# Designing an antibody Fv against a KTSC domain-containing protein

The target is a bacterial KTSC domain-containing protein: MARKVVAQYAVFHNIGGTSSIIFYYEGGGADSVSDIPYGEAQHIIDLLRNEKPMSYDHSQKRLSTYTPEPVGEGE

The starting Fv, with heavy chain (HC) and light chain (LC) each numbered sequentially: VH: EVKLEESGGGLVQPGGSMKLSCAASGFTISEHAVDWVRQSPEKGLEWVAEILPSLAPNAIHYAESVKGRFTVSRDDSKSSVYLQMNSLRAEDTGIYYCSGGNLDYWGQGTLVTVSA VL: QVVLTQSPGIMSASPGEKVTITCSASSSVSYMYWFQQKPGTSPKLWIYSTSNLASGVPARFRGSGSGTSYSLTISRMEAEDAATYYCQQGTLDTITFGGGTKLEIK

Predicted starting complex, target first:
Amino acid sequence: MARKVVAQYAVFHNIGGTSSIIFYYEGGGADSVSDIPYGEAQHIIDLLRNEKPMSYDHSQKRLSTYTPEPVGEGE
Amino acid sequence: EVKLEESGGGLVQPGGSMKLSCAASGFTISEHAVDWVRQSPEKGLEWVAEILPSLAPNAIHYAESVKGRFTVSRDDSKSSVYLQMNSLRAEDTGIYYCSGGNLDYWGQGTLVTVSA
Amino acid sequence: QVVLTQSPGIMSASPGEKVTITCSASSSVSYMYWFQQKPGTSPKLWIYSTSNLASGVPARFRGSGSGTSYSLTISRMEAEDAATYYCQQGTLDTITFGGGTKLEIK
Repeated sequence: MARKVVAQYAVFHNIGGTSSIIFYYEGGGADSVSDIPYGEAQHIIDLLRNEKPMSYDHSQKRLSTYTPEPVGEGE
Repeated sequence: EVKLEESGGGLVQPGGSMKLSCAASGFTISEHAVDWVRQSPEKGLEWVAEILPSLAPNAIHYAESVKGRFTVSRDDSKSSVYLQMNSLRAEDTGIYYCSGGNLDYWGQGTLVTVSA
Repeated sequence: QVVLTQSPGIMSASPGEKVTITCSASSSVSYMYWFQQKPGTSPKLWIYSTSNLASGVPARFRGSGSGTSYSLTISRMEAEDAATYYCQQGTLDTITFGGGTKLEIK
């Protein structure tokens, strides 16, 4: 599968259990990932909230920044 | 290895109905969008419908030309997606593909002919 | 709804010739996708997210553009490049294809 730019995402959390995330792509389509441990889901959501654009490769289950982020200024 | 296989095409009269199937292997269809795309000499490739991953709200979208006549469904336990086509017209004639992984994987297509 | 208009509809090129196929969108889009199809076969994703070559696509292919104007370029035509090429864009609820460009070898 090709790595695609994420346009939107949705998070589903089963209370007492795990999370799932849907990635909706630029150009159409979507993929979902299920059974994500709570802590990992928080990390993924933090990336999606703070980094744009993000890309996702479902065959590798790999989320990445589309452009490398500058090293330096913490906020 | 991802494989998609369409079936259920054939000859049908105008106003008739037909149900197409898309069987997937090597591919967890509940996690992916699956699209129906048709092809004719007159129009080339034409998107028909999309079903999003099972968790998505409002998961099904249709081209305007087929709304109200076509219905997409899935059966994740059979790793299959279906296209129910009703009130068929001559302009619905074509090769129908199912495509997964956001148009990355395509089946071989199944021919639908709507003719009197 | 975004309408994609491909130009030309049909063209021929000799081996070694540079080929450019264009895709115009009726309104601005963020990314363009290209598919190659040979007779009797299914379409294949060829270029994704405007400029990225799909797996196995020869380096002589290039995708470019932004806004309403996109193109697929072959730096040196090969016989195996003869095919129909479709551009495609989409939103979260609608996907559209261009009308196709049939590329023939002379």

Every structure and outcome here is a computational prediction, with no assay behind it.

## CDR-H3 and the surrounding loops

Does N to T at HC position 102, in CDR-H3, make the binder stick better? Yes, predicted binding improves, and this candidate becomes the parent. T keeps N's contacts with target G29 and the A30 backbone, along with the backbone hydrogen bond to K4. It gives up packing on target K4 and Y25 and a bond to D31, but HC D104 gains a salt bridge with K4. The shorter side chain may help that charge pair settle.

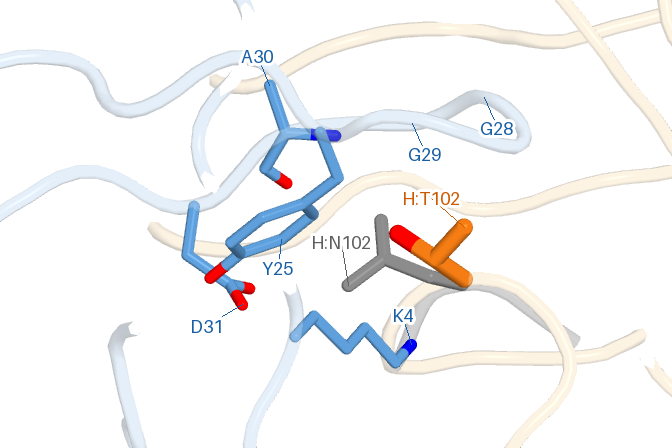
N to T at HC position 102 near target K4, G29, A30 and D31, with the old side chain gray, the new one orange and the target blue. Here and below, any dashes link polar atoms that lie close in one sampled model; the text goes by what most predictions agree on, which may be fewer bonds.

Do A to G at HC position 56, Y to F at LC position 31, Y to R at LC position 48 and I to L at LC position 95 represent an improvement? No, a large regression is predicted, and the parent stays. The complex cannot be modelled reliably. In the parent, LC Y31 lies against target V5 and E26, and framework LC Y48 against A2 and R3. An R beside target R3 could be repelled, though no substitution is tested alone.

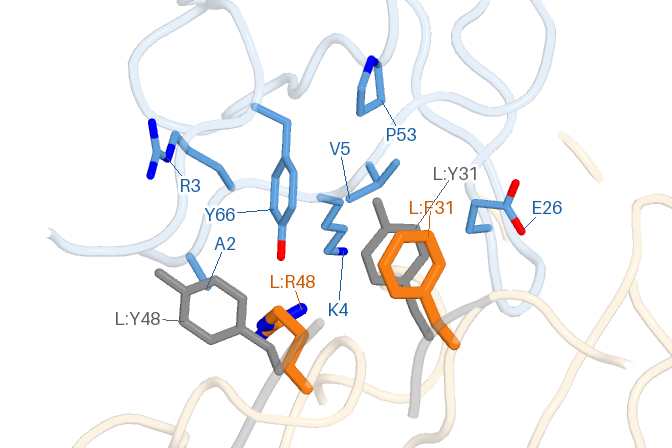
Y to F at LC position 31 and Y to R at LC position 48, near target A2, R3, V5 and E26.

Is a candidate with P to H at HC position 53, A to I at HC position 56 and S to V at LC position 49 better, worse or the same? Far worse in the prediction, with no dependable binding mode. HC P53 in CDR-H2 rests on target A30, D31 and S32, while HC A56 grazes I22 and Y24. Larger residues might crowd this strand surface.

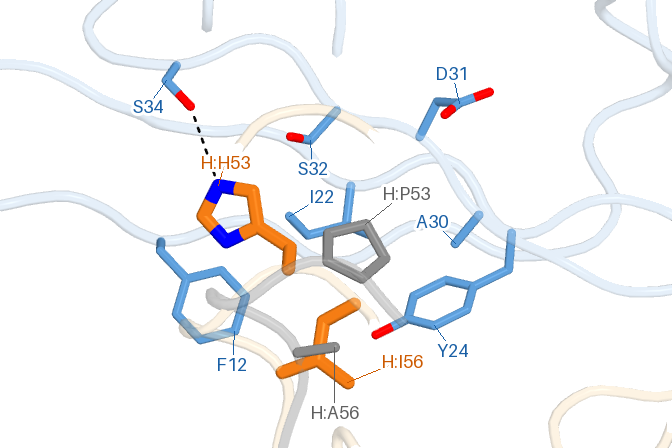
P to H at HC position 53 and A to I at HC position 56, near target I22, Y24 and A30 to S32.

## The rim and the LC loops

Is E to D at HC position 31, in CDR-H1, expected to increase affinity? No, little change is expected, so the parent keeps E. Backbone pairing with target S32 persists, while the shorter acid bonds to S32 in place of H58. HC Y105 also gains a bond to the target M1 backbone. The exchange appears roughly even.

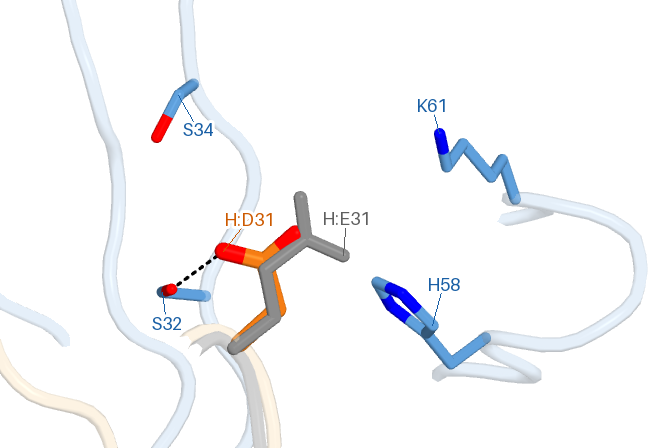
E to D at HC position 31, near target S32, S34 and H58.

Are G to A at HC position 101, T to I at LC position 50 and I to A at LC position 95 likely to hurt the interaction? Yes, the model favors the parent. HC position 101 keeps its backbone bond to target K4, and LC position 50 makes no lasting contact either way. In CDR-L3, however, A95 loses I's packing on target G28, and Q88 loses its bond to the G27 backbone. Weaker support for these target glycines may contribute.

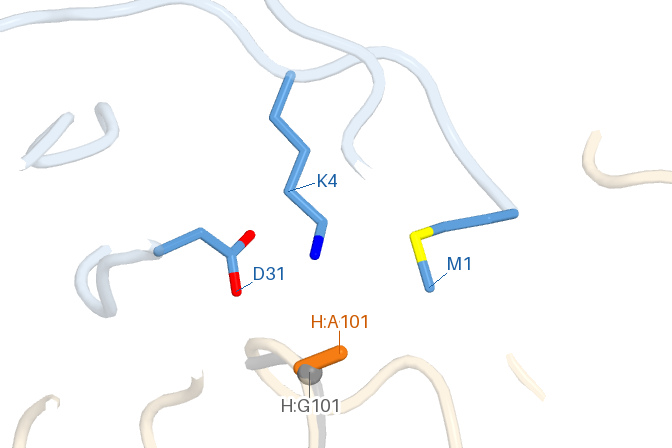
G to A at HC position 101, near target M1, K4 and D31.

Does N to F at LC position 52, in CDR-L2, tighten binding? No, predicted binding stays roughly where it was, and N is retained. Both residues lie against target P68, so the aromatic ring finds no new partner.

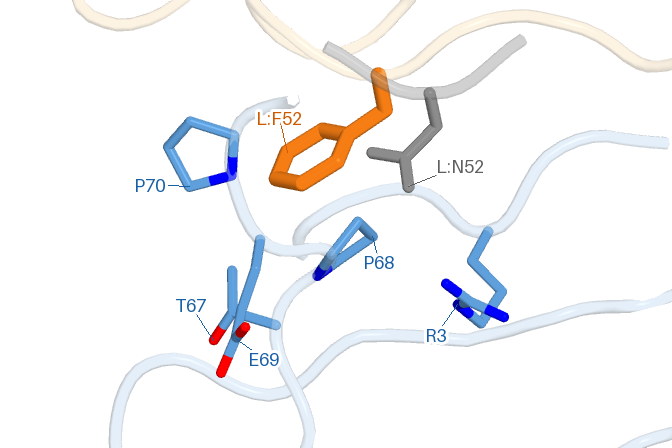
N to F at LC position 52, near target R3 and P68.

Do the LC substitutions Y to F at position 31, Y to Q at position 48, S to D at position 49 and G to Q at position 90 amount to an improvement? No, the prediction is a large regression, with an uncertain structure. Both contacting tyrosines change again, along with LC S49, which meets target P68, and LC G90, which pairs with the G27 backbone. Their effects cannot be separated.

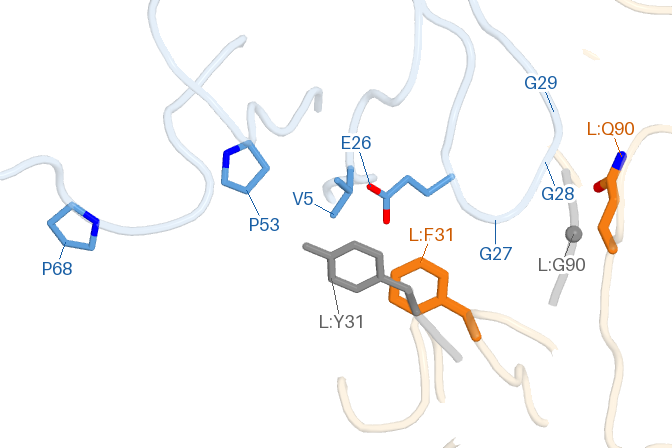
Y to F at LC position 31 and G to Q at LC position 90, near target V5, E26 and G27.

How does the parent compare with a candidate carrying E to M at HC position 31, D to F at HC position 104, Y to A at LC position 33 and Q to R at LC position 88? The candidate is predicted to be worse and has no trustworthy placement. It replaces side chains that bond to target H58, K4 and the backbones of E26 and G27. F, in particular, cannot reproduce the salt bridge with K4.

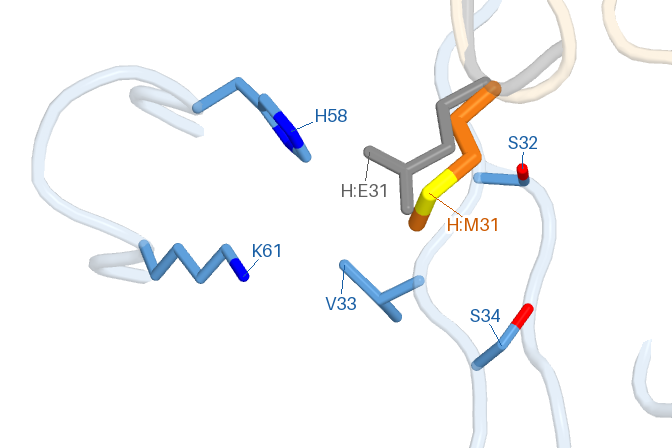
E to M at HC position 31, near target S32, S34 and H58.

## CDR-H1 and the target's strand edge

Are E to D at HC position 31, A to T at HC position 33 and S to K at LC position 30 expected to increase affinity? Yes, a large increase is expected, and all three enter the new parent. HC D31 bonds to target S32 and S34. HC T33 keeps A's contacts and adds a hydroxyl bond to the target A30 backbone. In CDR-L1, K30 forms a salt bridge with target E26, which S only brushed. HC G101 and D104 gain bonds to target H58, while LC Y33 and Q88 lose theirs to the target backbone. Since E to D alone changes little, the gain probably needs one or both of the other substitutions.

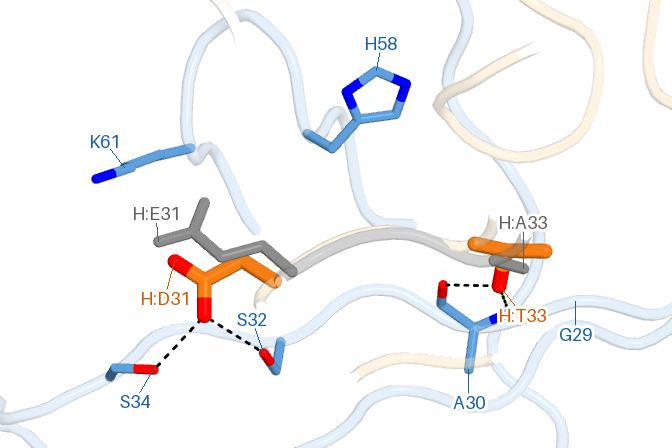
E to D at HC position 31 and A to T at HC position 33, near target A30, S32 and S34.

Are H to Y at HC position 32, S to K at LC position 55 and Q to Y at LC position 88 likely to hurt? Yes, predicted binding weakens, so the parent stands. HC Y32 still lies against target H58 but trades H's bond to target D31 for one to the H58 backbone. Neither LC substitution makes a firm contact. HC D104 loses its salt bridge with target K4, a plausible cost.

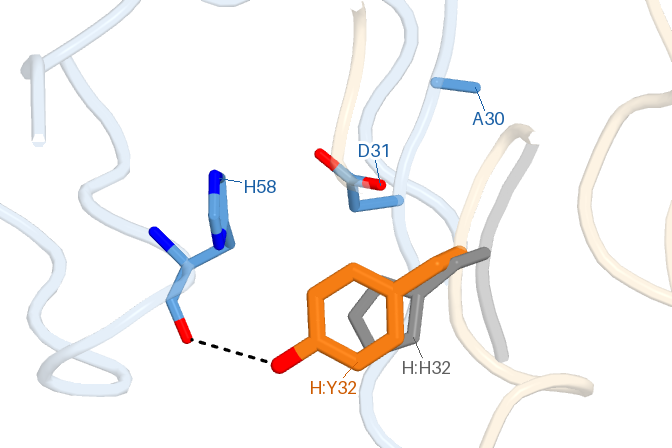
H to Y at HC position 32, near target D31 and H58.

Does binding strengthen with D to G at HC position 31, T to D at HC position 33, L to N at HC position 55 and N to I at LC position 52? No, modelled binding is much worse. CDR-H1 keeps its backbone pairing but loses side-chain bonds to target A30, D31, S32 and S34. HC N55 bonds to target S32 but gives up L's hydrophobic contact with F12. LC I52 meets target P68, abandoning the bonds to R3 and Y66 that N makes in this parent. Backbone pairing alone seems insufficient.

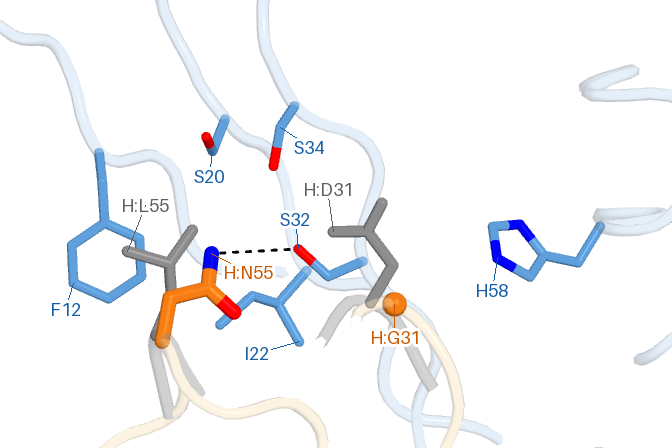
D to G at HC position 31 and L to N at HC position 55, near target F12, I22, S32 and S34.

Is there an improvement from H to A at HC position 32, T to N at HC position 102, G to S at LC position 90 and L to V at LC position 92? No, a large regression is predicted. HC A32 loses H's bond to target D31 and its packing on H58, while LC V92 falls short of target Y24. HC N102 lacks T's contact with target G29, and HC G101 loses its bonds to K4 and H58. The damage may be shared across the interface.

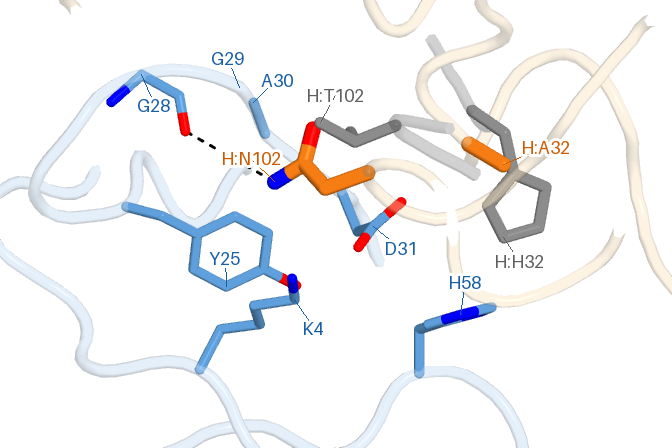
H to A at HC position 32 and T to N at HC position 102, near target K4, G29, D31 and H58.

Is the candidate with T to A at HC position 33, L to W at HC position 52, T to N at HC position 102 and L to W at LC position 92 better, worse or the same? Far worse, by prediction. HC W52 extends its packing from target G29 to Y24 and A30, but LC W92 leaves Y24. HC A33 has no hydroxyl for target A30. Although HC N102 bonds to target A30 and D31, HC positions 101, 102 and 104 all lose their bonds to K4, which the added packing apparently cannot offset.

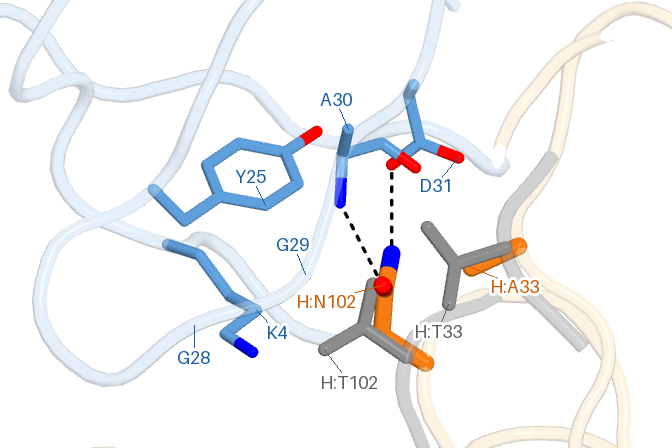
T to A at HC position 33 and T to N at HC position 102, near target K4, A30 and D31.

## CDR-H2, CDR-L3 and the target's glycine stretch

Should affinity rise with P to I at HC position 53, Y to W at LC position 48 and S to N at LC position 49? No, a large decrease is expected. HC I53 adds contact with target I22, and LC W48 still covers A2 and R3. However, LC N49 loses the hold S has on target Y66, and HC T102 loses its contacts with K4, Y25 and G29. Replacing the rigid proline might shift the fit, but that is not isolated.

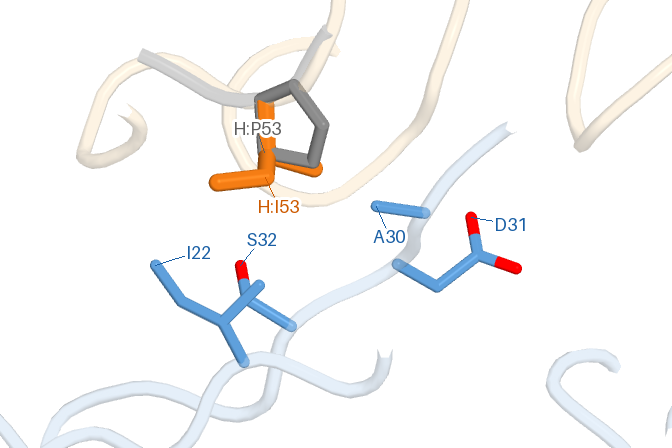
P to I at HC position 53, near target I22, A30, D31 and S32.

Is G to Q at LC position 90, in CDR-L3, likely to hurt on its own? Yes, the computed interaction weakens, and the parent keeps G. Q presses on target G27 and G28, which G only skims in this parent, and LC Y31 gains a bond to target E26. Meanwhile HC T33 and T102 lose contact with target G29, and T102 also leaves Y25. With its present neighbors, Q may displace the glycine stretch without enough compensation.

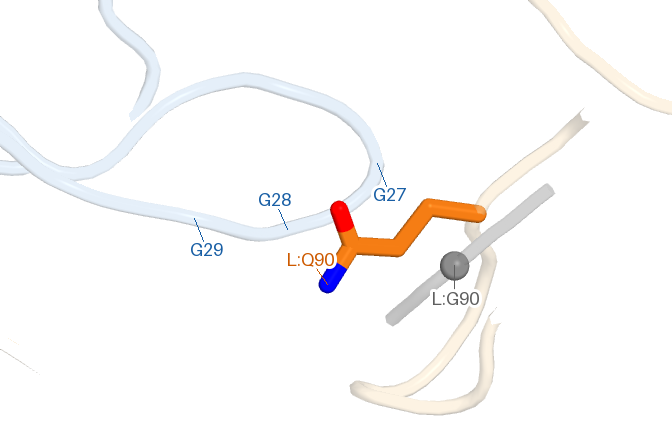
G to Q at LC position 90, near target G27, G28 and G29.

Do L to R at HC position 52, T to N at HC position 102 and G to S at LC position 90 make the binder stick better? No, predicted binding is much worse. HC R52 loses L's close fit on target G29, and LC S90 adds no firm contact. HC N102 bonds to target A30 and D31, but HC G101 and D104 lose their bonds to K4. The hold on this lysine again looks important.

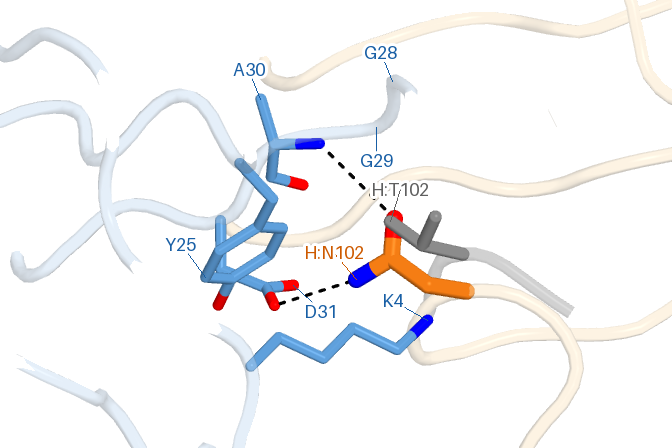
T to N at HC position 102, near target K4, Y25, A30 and D31.

Do H to Q at HC position 32, P to H at HC position 53, P to E at HC position 57 and Q to Y at LC position 88 represent an improvement? No, a large regression is predicted, without a reliable complex. HC H32 and P53 both meet target D31 in the parent, whereas the other two positions are only in glancing contact. Removing two prolines could also loosen CDR-H2.

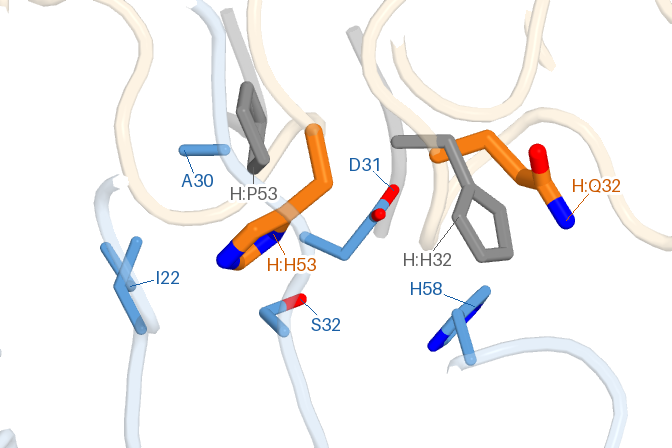
H to Q at HC position 32 and P to H at HC position 53, near target A30, D31, S32 and H58.

Is a candidate with the LC substitutions A to E at position 54, G to Q at position 90, L to S at position 92 and D to N at position 93 better, worse or the same? Better in the prediction, and it becomes the parent. In CDR-L2, E54 packs on target M1, which A only grazed, and bonds to the A2 backbone. LC Y48 gains a bond to target R3. LC Q90 rests on target G27 and G28. LC S92 gives up L's contact with target Y24, and it and the previously unengaged position 93 pair with the G27 backbone. The HC contacts with target Y25 and G29 lost with Q90 alone are lost here too, so the companion substitutions seem to supply the compensation.

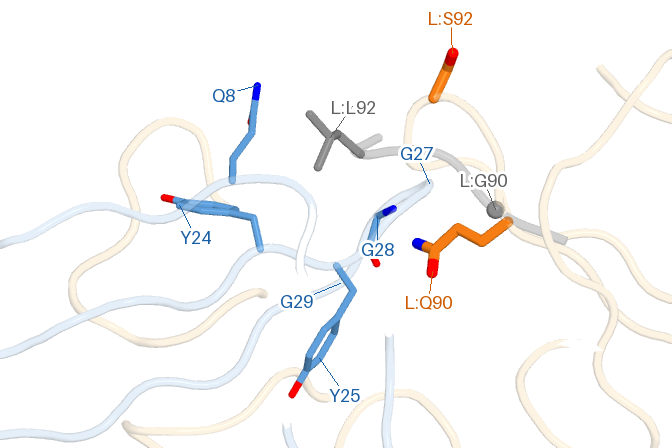
G to Q at LC position 90 and L to S at LC position 92, near target Y24, G27 and G28.

## The whole interface

This last candidate is the best overall, with a confidently modelled interface and far better predicted binding than the start. It carries HC D31, T33 and T102 and LC K30, E54, Q90, S92 and N93.

Its sequence is: VH: EVKLEESGGGLVQPGGSMKLSCAASGFTISDHTVDWVRQSPEKGLEWVAEILPSLAPNAIHYAESVKGRFTVSRDDSKSSVYLQMNSLRAEDTGIYYCSGGTLDYWGQGTLVTVSA VL: QVVLTQSPGIMSASPGEKVTITCSASSSVKYMYWFQQKPGTSPKLWIYSTSNLESGVPARFRGSGSGTSYSLTISRMEAEDAATYYCQQQTSNTITFGGGTKLEIK

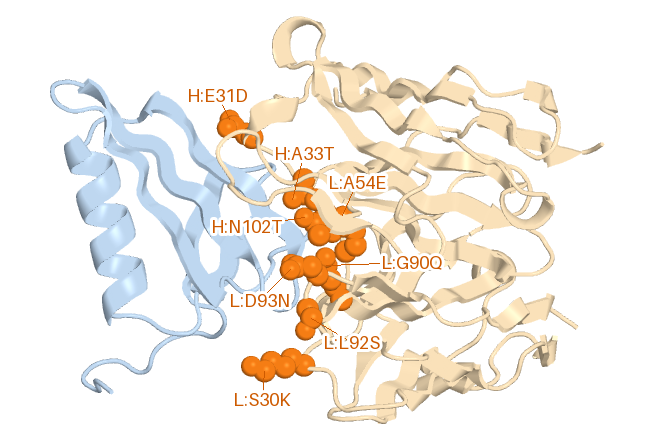
The final complex, with the target pale blue, the binder pale orange and side chains that differ from the start as orange spheres.

The predictions favor a binder that pairs with the target's exposed backbone and complements the charges beside it. Along target A30 to S34, that means a short acid at HC position 31, H at 32 and a small hydroxyl side chain at 33. Target K4 is best served by the backbone of HC positions 101 and 102, with T preferred to N at 102 and an acid at 104. Target E26 pairs with a basic residue at LC position 30.

Around these polar contacts, the favored designs keep HC L52 and P53 against target G29 to S32, HC L55 against F12 and I22, and tyrosines at LC positions 31 and 48. LC E54 meets the target's N-terminus, and LC S92 and N93 pair with target G27. Most of these preferences come from grouped substitutions, so their individual weights are uncertain.

The predictions argue against disturbing the bonds to target K4, stripping the polar side chains from CDR-H1, or placing Q at LC position 90 without its accompanying changes. None of the candidates that adds aromatic bulk improves predicted binding.